Engineer: The target is a DUF3052 domain-containing protein from the Terrabacteria group.

Target sequence: MSDPPAAAGKLQLQSGQTVALLNCPRALERTLLNDVDGLRRMDRDPASADAVIAFVIRSDELSTVARPAIDAGRRDALAWLAYPKGGRLGTDLNRDSLRAALEADGVQPVRQVALDDVWSALRLRPR

Starting nanobody, numbered sequentially along the chain: QVQLQESGGGLVQAGGSLRLSCAASGSTSSLYSMGWYRQAPGKQRELVAHSFSGGFTVYADSVKGRFTISRDNAKNTVYLQMNSLKPEDTAVYYCNAAERGETIAGGRYWGQGTQVTVSS

The predicted pose of the binder on its target:
Amino acid sequence: MSDPPAAAGKLQLQSGQTVALLNCPRALERTLLNDVDGLRRMDRDPASADAVIAFVIRSDELSTVARPAIDAGRRDALAWLAYPKGGRLGTDLNRDSLRAALEADGVQPVRQVALDDVWSALRLRPR
Amino acid sequence: QVQLQESGGGLVQAGGSLRLSCAASGSTSSLYSMGWYRQAPGKQRELVAHSFSGGFTVYADSVKGRFTISRDNAKNTVYLQMNSLKPEDTAVYYCNAAERGETIAGGRYWGQGTQVTVSS
């Protein structure tokens, strides 16, 4: 078995896990799913997934698309919130505003990784 | 672009039920999510329920167990079944739909709203 690719390894995804990839860009979706053997999609039931990664561009998505990832973070599952870095894609999100919003929702970012040239992800754990 | 047409609002006694519908037309193949928000007088608009491509749903805590969102992809229509209605559910209910968020320019669409009034 080859090592996971840089993005999937940074997200701590492991062979045999179930994953919910919520609003994931299609190119990155293919990369993540192809690069870790035995990952299974569980987008229909993120509460049961081993890992939940939500991709957001707009601050109003924090109450919808991101909700299952925030909930996963509260229960200390493998939870990530991904957002465009450096204002890319016209995002209104940044690490500082995300920390404030996430902490108001009972989670905190404890780690940031770059997934590619556009996307960063924040690891969520209980506050 | 996408147009949203809501129906099903009205006046109902507490404890009753209503079913809201929202039909999407236009360029609907790119829609990732459809759902419902509501706004009561003097309050901010709040999430009620949202359904996403892939099948997961999100509900506000205040409606869990009483409201059920469902989606008919063939008709590009989302439904909100509202049971055990309370006066606190009185609001204008807005349908919302959004495209997958691969750019901030991705479409976001709102209906005109439908009034739900729950009397005691």
């Amino acid at each position: 078995m080859s090592d996971p690719p840089a993005a999937a390894g940074k997200l701590q995804l492991q062979s045999g896990q179930t994953v919910a990839l919520l609003n994931c860009p299609r190119a990155l979706e293919r990369t993540l799913l192809n690069d870790v053997d035995g990952l299974r999609r569980m987008d229909r039931d993120p509460a049961s997934a081993d890992a939940v990664i939500a991709f957001v561009i707009r601050s109003d998505e924090l109450s919808t698309v991101a909700r299952p990832a925030i909930d996963a973070g509260r229960r200390d599952a493998l939870a990530w919130l991904a957002y465009p870095k450096g204002g890319r894609l016209g995002t209104d999100l940044n690490r500082d505003s995300l920390r404030a919003a996430l902490e108001a929702d009972g989670v905190q970012p404890v780690r940031q990784v770059a997934l590619d040239d556009v996307w960063s992800a924040l690891r969520l754990r209980p506050r | 672009q996408v147009q949203l047409q809501e129906s099903g609002g009205g006046l109902v006694q507490a404890g009753g039920s209503l079913r809201l519908s929202c039909a999407a037309s236009g360029s609907t193949s790119s829609l990732y999510s459809m759902g419902w928000y509501r706004q009561a007088p003097g309050k901010q608009r709040e999430l009620v329920a949202h359904s996403f491509s892939g099948g997961f749903t999100v509900y506000a805590d205040s409606v869990k167990g009483r409201f059920t969102i469902s989606r008919d992809n063939a008709k590009n229509t989302v439904y909100l079944q509202m049971n055990s209605l309370k006066p606190e559910d009185t609001a204008v209910y807005y349908c919302n739909a959004a495209e997958r968020g691969e750019t901030i320019a991705g479409g976001r669409y709102w209906g005109q709203g439908t009034q739900v009034t729950v009397s005691s």

Analyst: All the structures are computed, not measured, and every outcome reflects how a prediction model rates that mutant's interface.

Engineer: How does the binder fare with G to W at position 54 and R to T at position 100?

Analyst: It ranks far lower than the starting design, which remains the baseline. There, G54 in CDR2 forms a backbone hydrogen bond with the target's R44, and R100 in CDR3 bonds to the backbone of the target's C24. The mutant has no reliable pose. Tryptophan may crowd the backbone pairing, but the two changes can't be separated.

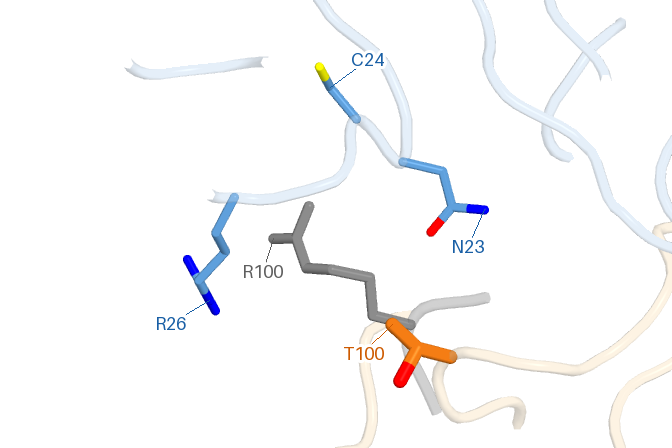
R to T at position 100, overlaid on the baseline pose, with the old side chain gray, the new one orange and target residues N23, C24 and R26 blue. Here and below, any dashes link polar atoms that lie close in one sampled model; only those that persist from model to model count as bonds in the text.

Engineer: What about F to Y at position 56 with T to P at position 103?

Analyst: This mutant ranks higher and becomes the baseline. In CDR2, Y56 keeps the phenylalanine's packing against the target's P46 and P68, though not L22. In CDR3, T103 only grazes the target's I57 and L89, whereas P103 rests against I57 and R58. The binder's A105 gains a backbone hydrogen bond to R58, while its V58 and Y59 let go of the target's R67. A better seated CDR3 may help, though either change could be responsible.

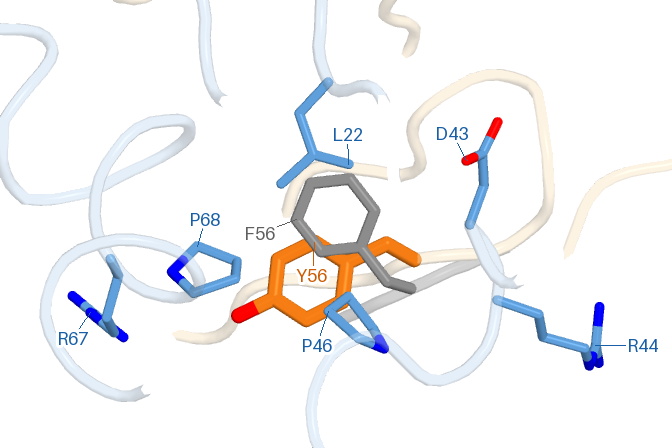
F to Y at position 56, with target residues L22, D43, R44, P46, R67 and P68.

Engineer: And S to R at position 30?

Analyst: The ranking is about level, so the baseline stays. S30 in CDR1 just brushes the target's R26, and the arginine finds no lasting contact. This side chain seems to contribute little.

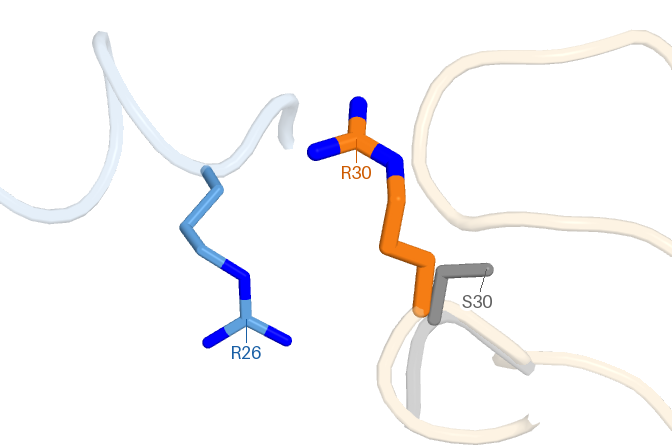
S to R at position 30, with the target's R26.

Engineer: What happens with R to Y at position 100 and R to K at position 108?

Analyst: The pair ranks higher, and both changes carry forward. The binder's R100 bonds to the target's C24, but holds its positive charge near R26 and R41. Y100 gives up that bond and lies against R26 as a neutral ring, plausibly relieving repulsion. Position 108 in CDR3 has no steady contact before or after, although its part isn't isolated. The binder's Y56 also reaches the target's L22, and A105 gains a backbone bond to the target's E61.

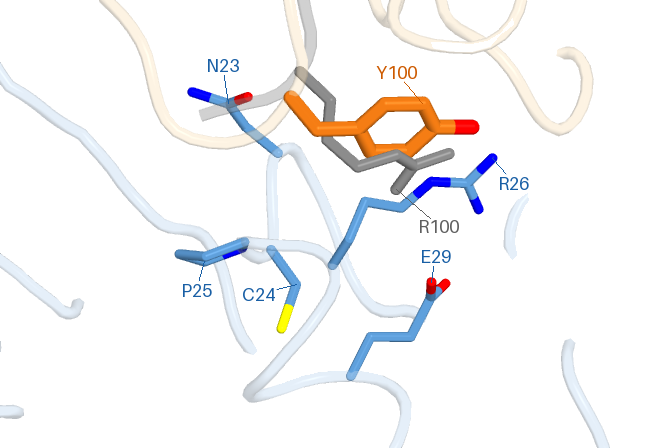
R to Y at position 100, with target residues N23, C24, P25, R26 and E29.

Engineer: How about G to R at position 55 and I to L at position 104?

Analyst: That one falls far below the baseline. G55 in CDR2 lightly touches the target's R44, while I104 in CDR3 packs against the target's E61 and V65 and bonds to E61 through its backbone. With both replaced, the placement is uncertain. Arginine might be repelled by R44, or leucine's different branching might fit poorly.

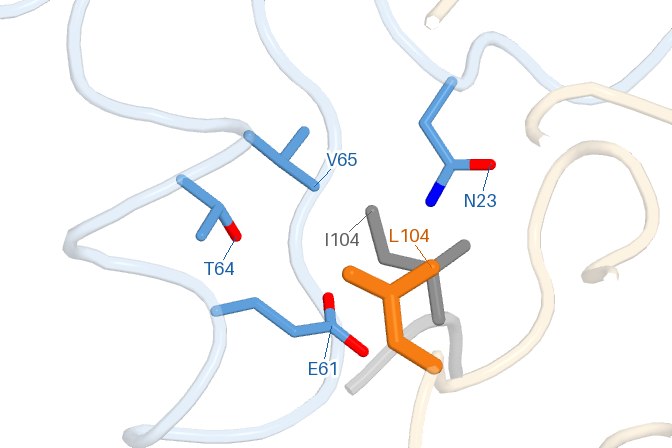
I to L at position 104, with target residues N23, E61, T64 and V65.

Engineer: What does G to A at position 106 do?

Analyst: It ranks far lower. G106 in CDR3 has no steady target contact, and alanine only skims the target's R58. Yet the binder loses the backbone bonds from its A105 to E61 and from its S29 to R26. Glycine permits backbone angles that alanine disfavors, so the loop may need it for its shape.

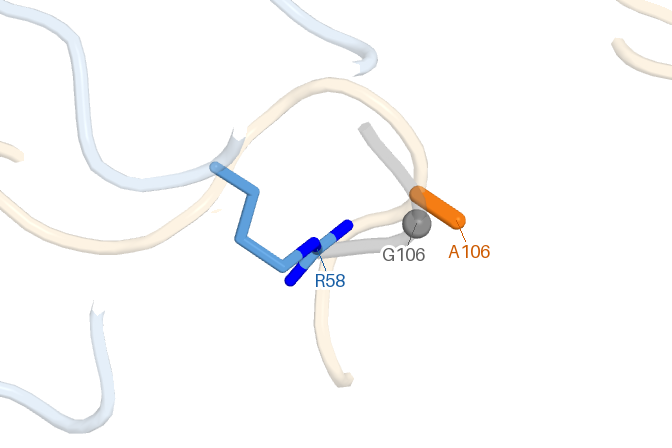
G to A at position 106, with the target's R58.

Engineer: And Y to N at position 32 with E to Y at position 102?

Analyst: The ranking drops steeply. In the baseline, Y32 in CDR1 packs against the target's L22 and N23 and hydrogen bonds to the N23 backbone. E102 in CDR3 also bonds to N23, using its own backbone. No convincing pose emerges for the mutant. Asparagine lacks tyrosine's ring and reach, but the change at 102 could matter too.

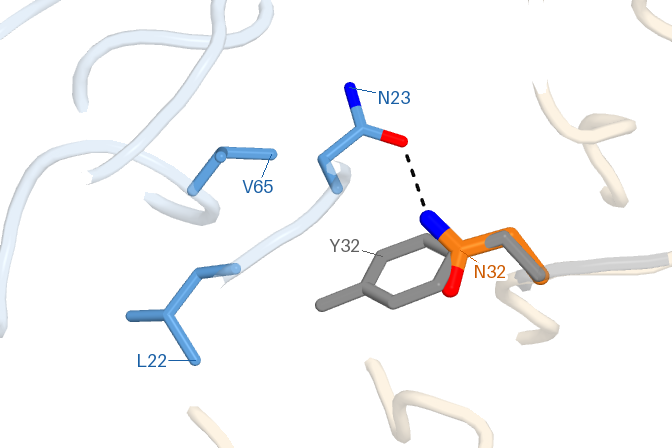
Y to N at position 32, with target residues L22, N23 and V65.

Engineer: What about E to S at position 99 and P to Q at position 103?

Analyst: Together they rank far lower. In the baseline's CDR3, E99 only grazes the target's N23, while P103 sits against I57 and R58. The mutant takes a different pose, where neither new residue keeps a steady contact. Flexible, polar glutamine may suit that patch poorly, though E99 could also be supporting the loop.

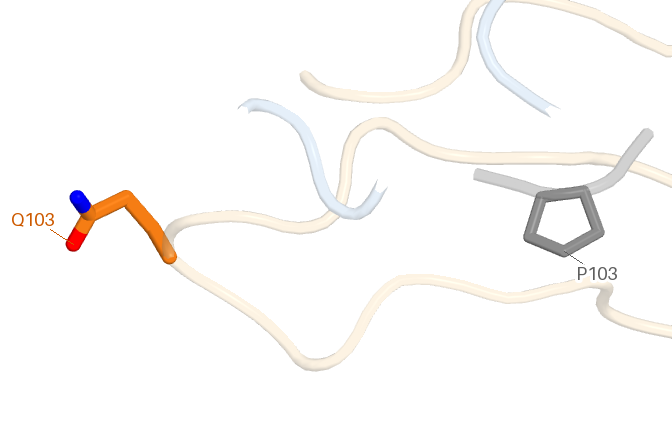
P to Q at position 103, with the old binder overlaid on the new pose.

Engineer: And P to V at position 103 alone?

Analyst: Valine ranks higher and enters the baseline. It packs against the target's I57 and R58, as proline does, so the differences lie nearby. The binder's G101 gains a backbone-to-backbone bond with the target's N23, and its I104 gains packing against N23 while losing it against E61. Valine probably preserves a compact nonpolar contact while freeing the backbone from proline's ring, letting CDR3 settle around N23.

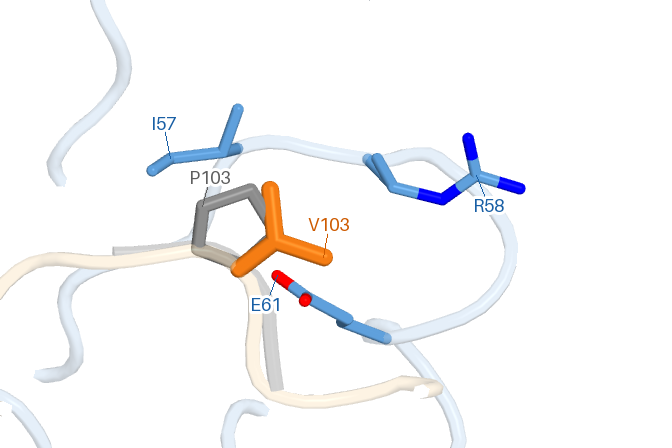
P to V at position 103, with target residues I57, R58 and E61.

Engineer: How do Y to F at position 32 and G to I at position 54 fare?

Analyst: They rank far below the new baseline, with no dependable pose. Phenylalanine lacks the hydroxyl that lets Y32 bond to the target's N23 backbone. Isoleucine adds branched bulk where G54 pairs with the target's R44. Either could explain the drop.

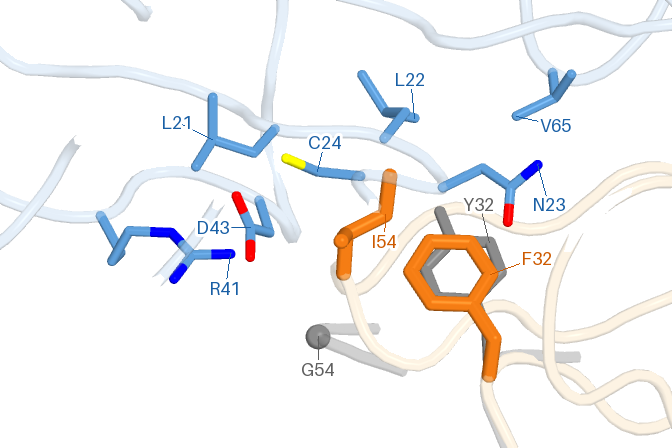
Y to F at position 32 and G to I at position 54, overlaid on the baseline pose, with target residues L21, L22, N23, C24, R41, D43 and V65.

Engineer: What about just G to S at position 54?

Analyst: Even this small change ranks far lower. Serine rests against the target's D43, and the backbone bond that glycine makes with R44 is gone. That pairing apparently needs glycine's close approach or flexibility, which would also fit the tryptophan and isoleucine mutants.

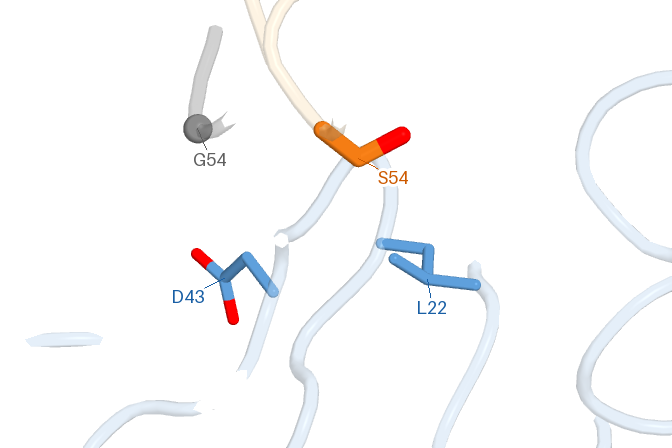
G to S at position 54, with target residues L22 and D43.

Engineer: And G to D at position 54 with V to Y at position 103?

Analyst: The mutant ranks far lower, and its placement is unresolved. Aspartate replaces the glycine that pairs with the target's R44, and could bring a negative charge near the target's D43. Tyrosine may be too large for valine's spot against I57 and R58, but losing G54 could be enough by itself.

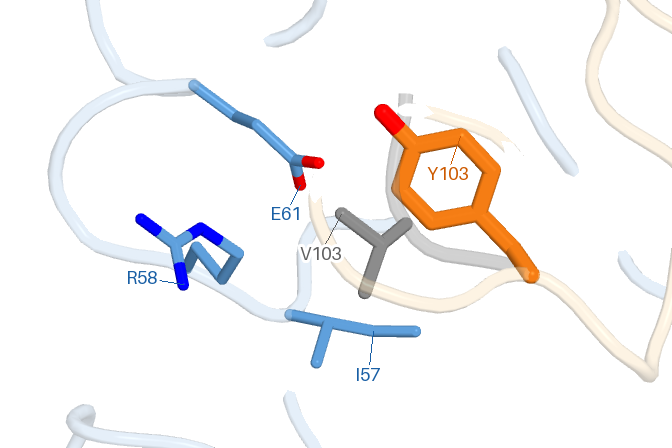
V to Y at position 103, overlaid on the baseline pose, with target residues I57, R58 and E61.

Engineer: What comes of Y to S at position 56 and Y to I at position 100?

Analyst: A far lower ranking. The baseline's Y56 covers the target's L22, P46 and P68, and its Y100 lies against R26. Without those rings, no trustworthy pose appears. Serine is probably too small for the nonpolar patch, and isoleucine offers arginine no aromatic face, but their shares are unknown.

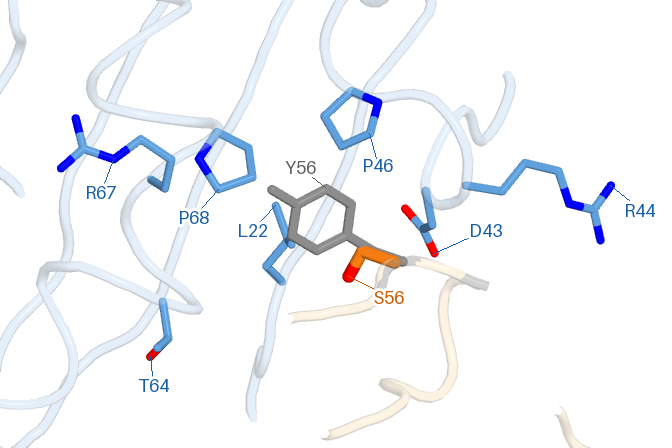
Y to S at position 56, overlaid on the baseline pose, with target residues L22, D43, R44, P46, T64, R67 and P68.

Engineer: How about F to Q at position 52 and A to K at position 105?

Analyst: This pair lands far lower in the ranking. In the baseline, F52 in CDR2 packs against the target's V65, and A105 in CDR3 nestles against the target's D60 and E61. The pose shifts, with Q52 bonding to the target's N23 backbone and K105 sitting near the like-charged R58. The binder also loses its G54 bond to R44 and its Y32 packing against L22. The new contacts don't appear to compensate, and neither change can be singled out.

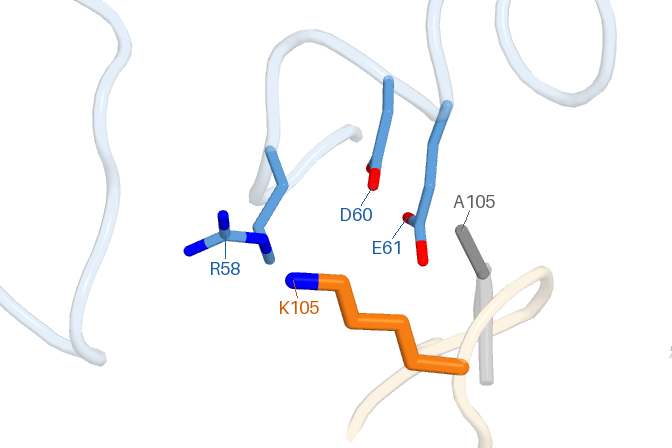
A to K at position 105, with target residues R58, D60 and E61.

Engineer: What about Y to K at position 32?

Analyst: On its own, it ranks far lower, leaving no reliable pose. Tyrosine both packs against the target's L22 and N23 and bonds to the N23 backbone. A flexible, charged lysine probably can't do both jobs.

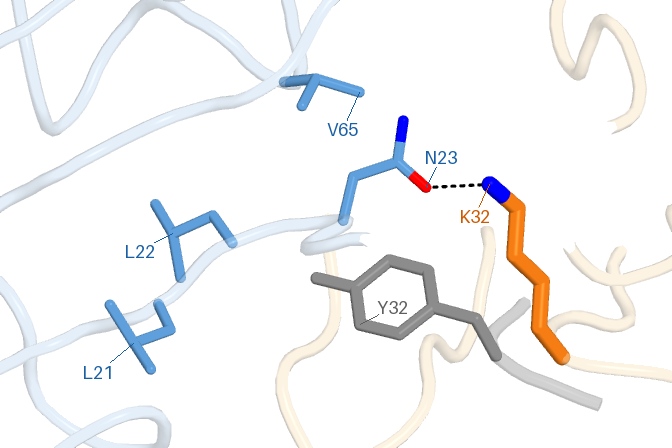
Y to K at position 32, with target residues L21, L22, N23 and V65.

Engineer: And Y to F at position 32 with G to K at position 54?

Analyst: It ranks far below the baseline and has no settled placement. The hydroxyl that bonds to the target's N23 is removed, and a long, positive side chain replaces the glycine paired with R44. Since phenylalanine at 32 only appears alongside a change at 54, the hydroxyl's own importance remains open.

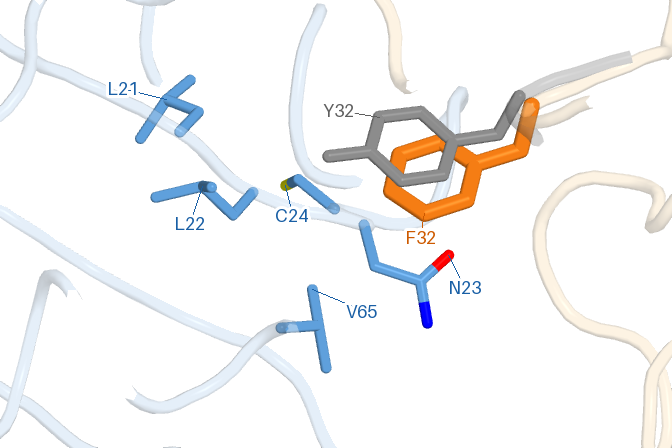
Y to F at position 32, overlaid on the baseline pose, with target residues L21, L22, N23, C24 and V65.

Engineer: Which design comes out best overall?

Analyst: The one carrying Y56, Y100, V103 and K108. It ranks far higher than the start, and its interface is predicted with confidence.

Its sequence is: QVQLQESGGGLVQAGGSLRLSCAASGSTSSLYSMGWYRQAPGKQRELVAHSFSGGYTVYADSVKGRFTISRDNAKNTVYLQMNSLKPEDTAVYYCNAAEYGEVIAGGKYWGQGTQVTVSS

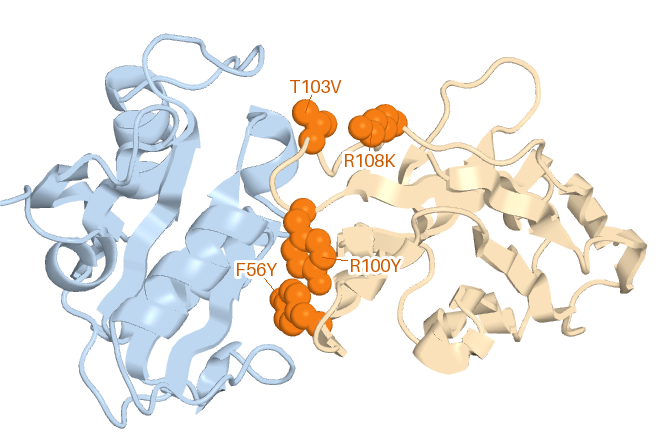
The whole final complex, with the target pale blue, the binder pale orange and side chains that differ from the start as orange spheres.

Engineer: So what does this target want from a binder?

Analyst: The predictions favor a close fit around the target's N23, held by the binder's Y32 and the backbones of G101 and E102. They favor glycine at binder position 54, to pair with the target's R44, and at 106, probably to shape CDR3. At 103 they favor compact, nonpolar valine against the target's I57 and R58.

The best design also sets aromatic rings on the target, with Y56 against L22, P46 and P68, F52 against V65, and Y100 against R26. Its I104 and A105 hold the target's E61 through backbone bonds. These preferences are less certain, because those positions only change in pairs.

The clearest things to avoid are replacing the glycine at 54, alanine at 106 and lysine at 32. More tentatively, the predictions favor keeping bulky or polar side chains out of 103, and positive charges away from the target's R26, R44 and R58.